User: The target is the two-component chemotaxis-family sensor histidine kinase and response regulator WspE from the Parcubacteria group, possibly just one domain.

Target: MNTKKGLVFFMEDDGVIRKKYTEFLEKNGFVVKESCNGKEGCCCLKAAQKSTVFPEVIIMDLIMPKMDAIDVLERIKKHEGCNKIPVIVMSESESREDRMQILSMGADEFLLKSELTPEILMDAIKKVTTSVVE

Starting nanobody, numbered sequentially: QVQLVETGGGLVQPGGSLRLSCTASGFKLDYENVTWYRQAPGKQRELVAVINKRTGRDNYTDSVRGRFTISRDNTKNMVYLQMNSLKPEDTAVYYCNVNGPDSWGQGTQVTVSS

The predicted pose of the binder on its target:
Amino acid sequence: MNTKKGLVFFMEDDGVIRKKYTEFLEKNGFVVKESCNGKEGCCCLKAAQKSTVFPEVIIMDLIMPKMDAIDVLERIKKHEGCNKIPVIVMSESESREDRMQILSMGADEFLLKSELTPEILMDAIKKVTTSVVE
Amino acid sequence: QVQLVETGGGLVQPGGSLRLSCTASGFKLDYENVTWYRQAPGKQRELVAVINKRTGRDNYTDSVRGRFTISRDNTKNMVYLQMNSLKPEDTAVYYCNVNGPDSWGQGTQVTVSS
């Protein structure tokens, strides 16, 4: 059953990973707007600002072609309305420096892809969306 | 106009401790990830510690891990950096800021010298 209570923006350049988690999110009742890179993702956020239909969470890969997560976070901070959306960043490797940088930029969670499961992703989404104050 | 003020710096001997405070006027810190940075003379500003706005989870750069503790008191709208086992290389001006800083306060000087 697809209810429209949860819109997710998902930015991931690896097509296999992107399909896997998009399908999982959709099976769990989310509507997913997927992007192959940060630039395409930022275009989607700009469109959301105009339509005032915002995702409840942004999930993105740390390293992406065109624009990486740091670039996207800088743009989110400057966009009215978008700067309040929770952000989860996924990474291929655990780097304390990268984790700290992403968090200092306002991200809500940092997940290691090698340990990522659908359950871990769902728990992270619940944590950041149920705790966000507008 | 968002204002962040750093206090608690001073001169301390190696092995000593200091507690820095970060206060904000005009907004609540509990809506923001709060980051401590430091800048030694002639060097680039670097990340030290960050505390998550919702979970309170803390993260540290390797050079301070195990010696520094970041914490938050939302009732006082304050964030702290407890610095223990201080070393001369910790000498710097310390700054706090939120969500990828656009501007900086005056900071608070920490000097670790025998």

Reply: None of these binders has been made or tested, so all structures and binding effects are predictions.

User: In CDR3, G100's backbone hydrogen-bonds to target K77 and S104, and D102 forms a salt bridge with K77. Does G100F with D102N at least match the starting design?

Reply: No, it is predicted to fall short. F100 only grazes target K77 and N83, and N102 has no steady partner. The lost polar contacts may explain this, but neither substitution can be singled out.

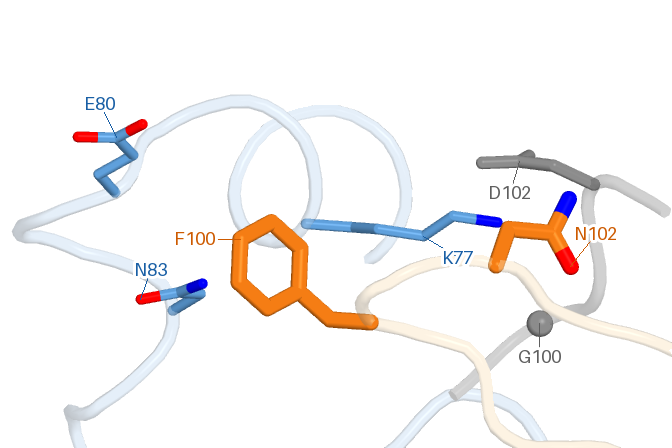
G100F and D102N near target K77, E80 and N83, with the old binder overlaid on the new pose; old side chains are gray, new ones orange and target residues blue. The close-ups each come from a single predicted structure, whose polar contacts are dashed; the text follows the consensus of the predictions, so the two can differ.

User: D58 in CDR2 has no steady target contact. Can D58E out-bind the parent sequence?

Reply: Yes, in the prediction it can, and D58E is carried forward. The longer E58 makes no steady contact either, so the contacts don't explain the gain.

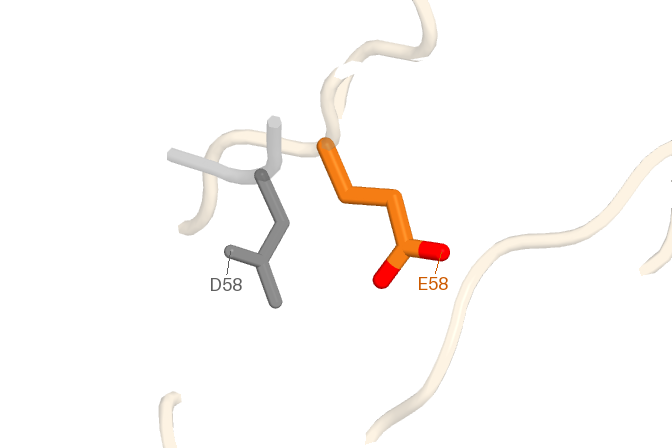
D58E, with no target residue close enough to show.

User: N99 in CDR3 makes backbone hydrogen bonds to target K77 and S104 and rests against G106. True or false: N99L would outperform the parent sequence.

Reply: False, it is predicted to underperform badly. L99 keeps the K77 bond and leans on that residue, but loses S104 and G106, while binder G100 loses its K77 bond. A hydrophobic side chain probably unsettles this polar turn.

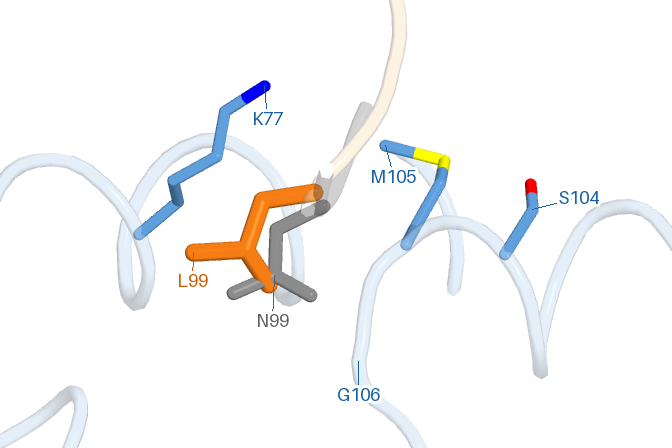
N99L with target K77, S104, M105 and G106.

User: Y31 in CDR1 brushes target E134, and N52 in CDR2 hydrogen-bonds to target A107's backbone. Does Y31D with N52T make the binder stick better?

Reply: Yes, predicted binding improves, and both join the parent sequence. D31 has no steady contact here, while T52 packs against target L103. Threonine's methyl group may suit that leucine, though either substitution could be responsible.

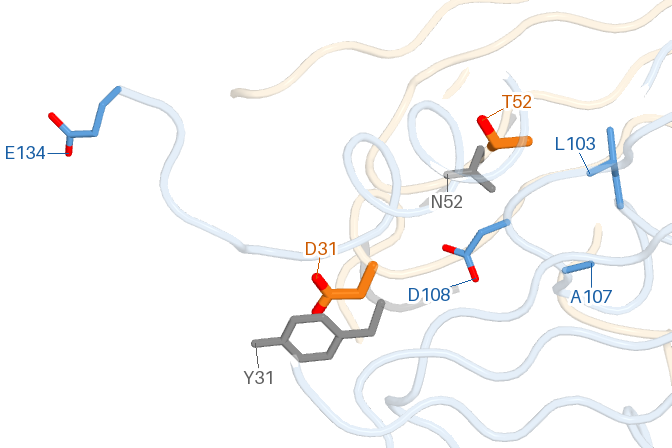
Y31D and N52T with target L103, A107, D108 and E134.

User: V98 in CDR3 only skims target S104. Should I expect V98T to boost binding?

Reply: No, expect little change, so valine stays. T98 has no steady contact. Binder G100 loses its hydrogen bonds while N99 gains packing against target M105, which may compensate.

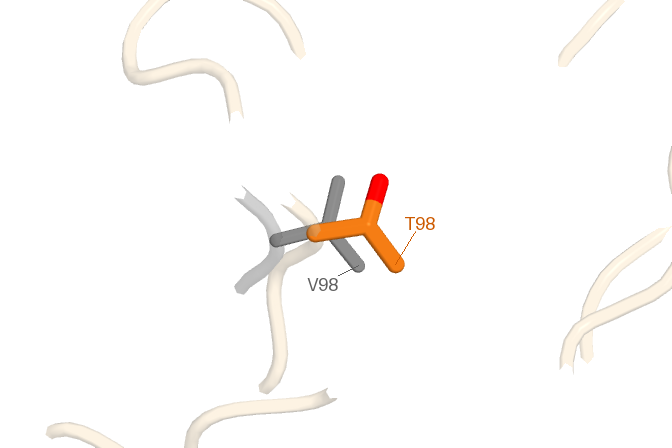
V98T, with no target residue within drawing range.

User: N33 in CDR1 hydrogen-bonds to the backbone of target L103 and A107 and touches G106. I need a binder at least as good as the parent sequence. Does N33L clear that bar?

Reply: No, predicted binding is weaker. L33 sits against target S104, and binder K53 loses its bonds to target G106 and D108. Leucine's side chain cannot hydrogen-bond, so it likely leaves that stretch of backbone unsatisfied.

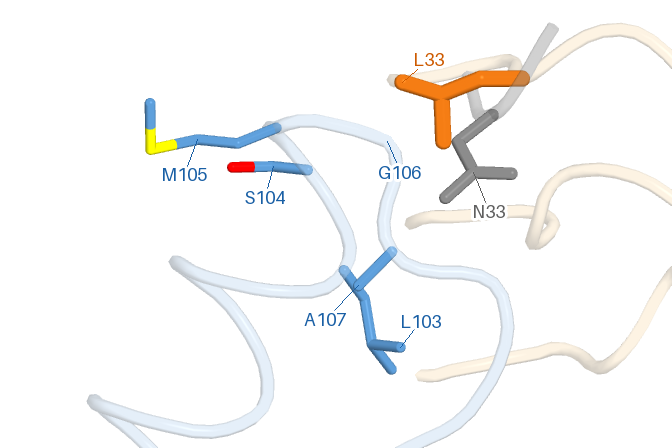
N33L beside target L103 through A107.

User: In CDR2, K53 and R54 both form salt bridges with target D108, and K53 also hydrogen-bonds to target G106's backbone. Can K53S with R54E out-bind the parent sequence?

Reply: No, it falls far short in the prediction. S53 hardly reaches D108, E54 has no steady contact, and CDR3 loses its bonds to target K77. Removing both positive charges and adding a negative one probably suits the acidic D108 poorly.

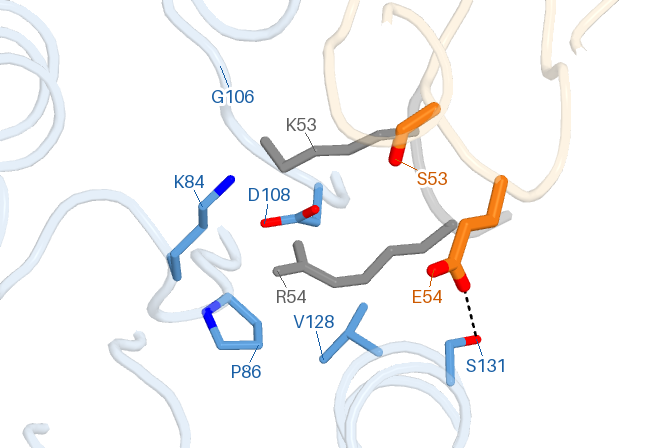
K53S and R54E with target residues including G106 and D108.

User: Binder R54 pairs with target D108, and G100 bonds to target K77 and S104. True or false: R54Q with G100A would outperform the parent sequence.

Reply: False, it is predicted to underperform. Q54 hydrogen-bonds to target S131 instead, A100 has no steady contact, and binder N99 and D102 lose their bonds to K77. A loosened CDR3 may contribute, but the two effects can't be separated.

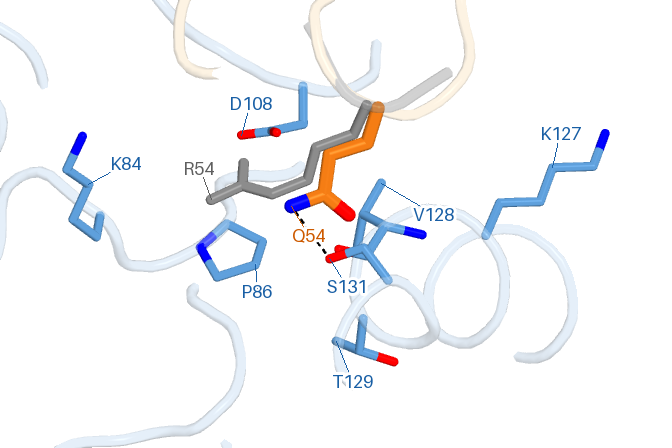
R54Q with target residues including D108 and S131.

User: Beside R54 and its bridge to target D108, binder T55 rests on target K127. Does R54M with T55W make the binder stick better?

Reply: No, predicted binding stays roughly where it was, and neither is kept. M54 has no steady contact, W55 still rests on K127, and binder E32 gains a salt bridge with target K84. R54's bridge looks dispensable in this combination.

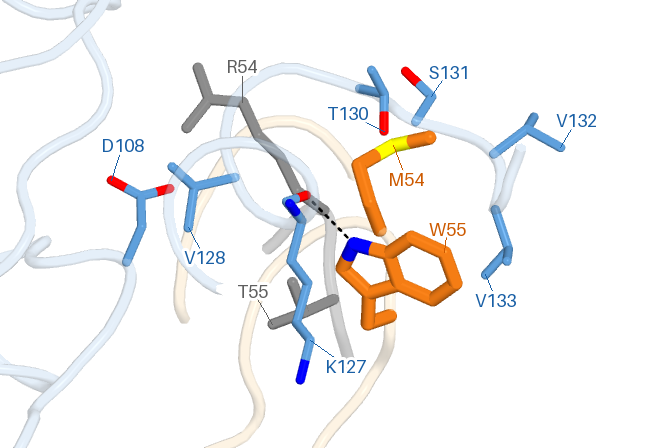
R54M and T55W with target residues including D108 and K127.

User: In CDR2, V50 packs against target M100 and L103, while R57 forms a salt bridge with target E109 near the like-charged K127. Should I expect V50A with R57Y to boost binding?

Reply: No, expect a steep decline. The complex can't be modelled reliably, so the new contacts are unknown. Alanine might leave a gap at the hydrophobic patch, or tyrosine might fit poorly.

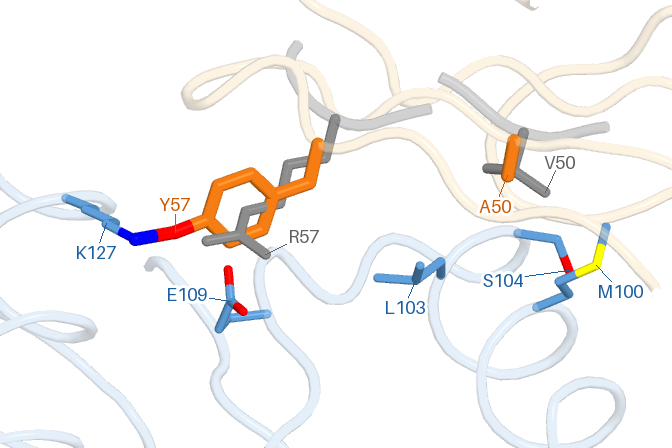
V50A and R57Y in an uncertain pose, with target residues including M100, L103 and E109.

User: Binder N99 bonds through its backbone to target K77 and S104. Is N99D at least as good as the parent sequence?

Reply: Yes, it is predicted to match it, though asparagine stays. D99 keeps the K77 bond, loses the S104 bond and nestles against target M105 and G106. Since leucine fared much worse, asparagine-like polarity may be what matters.

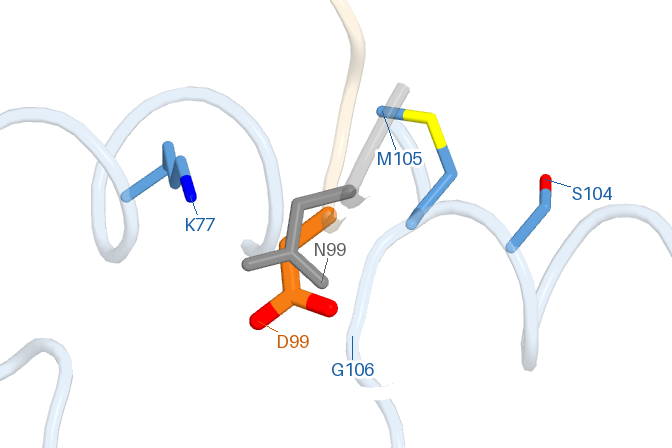
N99D with target K77, S104, M105 and G106.

User: Binder T55 lies against target K127. Can T55V out-bind the parent sequence?

Reply: No, the prediction is a tie, so threonine stays. V55 makes only glancing contact with K127. Together with the tryptophan variant, this suggests a tolerant position.

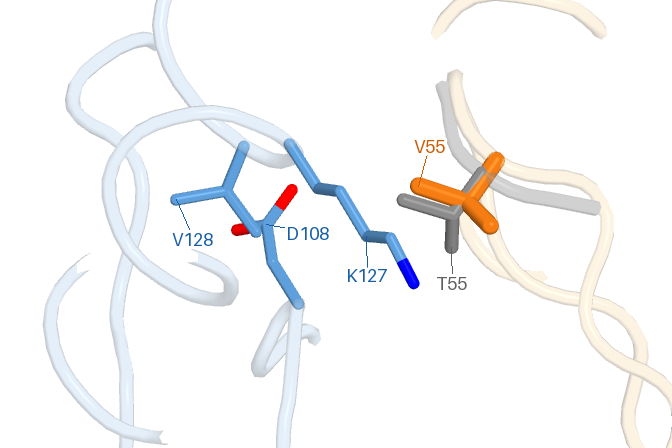
T55V with target D108, K127 and V128.

User: Binder K53 bonds to target G106's backbone and pairs with D108. True or false: K53R would outperform the parent sequence.

Reply: True, according to the prediction, and K53R is carried forward. R53 keeps the D108 bridge and trades G106 for the backbone of target N83 and I85. Arginine's extra hydrogen-bond donors probably outweigh its closeness to the positive target K77 and the loss of binder R54's and D102's salt bridges.

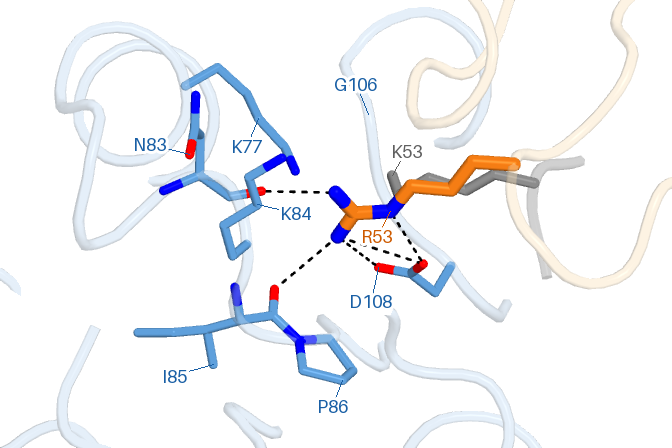
K53R with target residues including K77, N83, I85 and D108.

User: Binder R54 now hydrogen-bonds to target K84's backbone and touches S131 and V132, while R57 pairs with target E109. Does R54M with R57N make the binder stick better?

Reply: No, predicted binding hardly moves, and both arginines stay. M54 lies against target V128 and S131, and N57 scarcely reaches E109. Relief from repulsion by target K127 may offset the lost bridge.

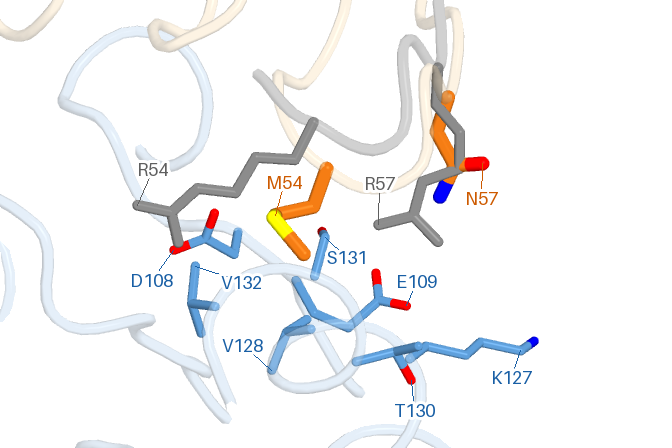
R54M and R57N with target residues including E109, K127, V128 and S131.

User: Binder G100 now bonds only to target S104, backbone to backbone. Should I expect G100M to boost binding?

Reply: No, expect about the same, so glycine stays. The new methionine has no steady contact, but binder V98 and N99 gain hydrogen bonds to target K77 and M105, respectively. CDR3 seems able to readjust, so losing glycine alone needn't explain the earlier declines.

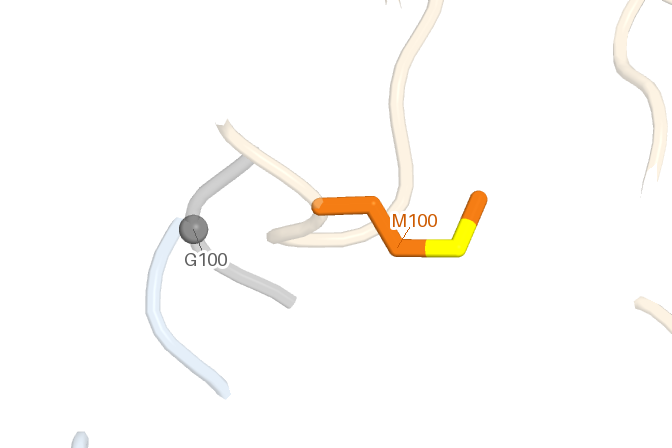
G100M, with the old binder overlaid on the new pose and no target residue close enough to show.

User: Which design is best overall, and what does this target want?

Reply: The best carries Y31D, N52T, K53R and D58E, and is predicted to bind far better than the start, with a confidently modelled interface.

Final design: QVQLVETGGGLVQPGGSLRLSCTASGFKLDDENVTWYRQAPGKQRELVAVITRRTGRENYTDSVRGRFTISRDNTKNMVYLQMNSLKPEDTAVYYCNVNGPDSWGQGTQVTVSS

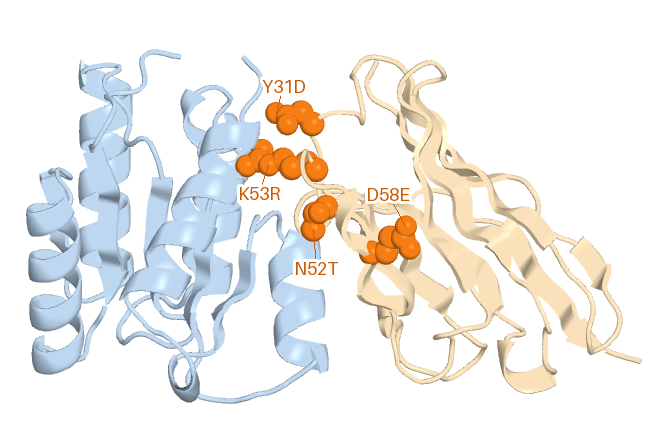
The final complex, with the target pale blue, the binder pale orange and side chains that differ from the start as orange spheres.

The predictions favor covering target M100, Q101 and L103 with binder L47, V50 and T52, and meeting the surrounding backbone with polar groups. That means asparagine at binder position 33 for target L103 and A107, asparagine or aspartate at 99 near target K77, and arginine at 53 for target N83, I85 and D108. They also favor glutamate at 58, for unclear reasons, and D31 together with T52; D31 pairs with target K84 in the final model.

Binder positions 55, 98 and 100 tolerate some change, as do 54 and 57 in certain pairs. The predictions argue most strongly against leucine at 99 and the combinations K53S with R54E and V50A with R57Y, and also against leucine at 33.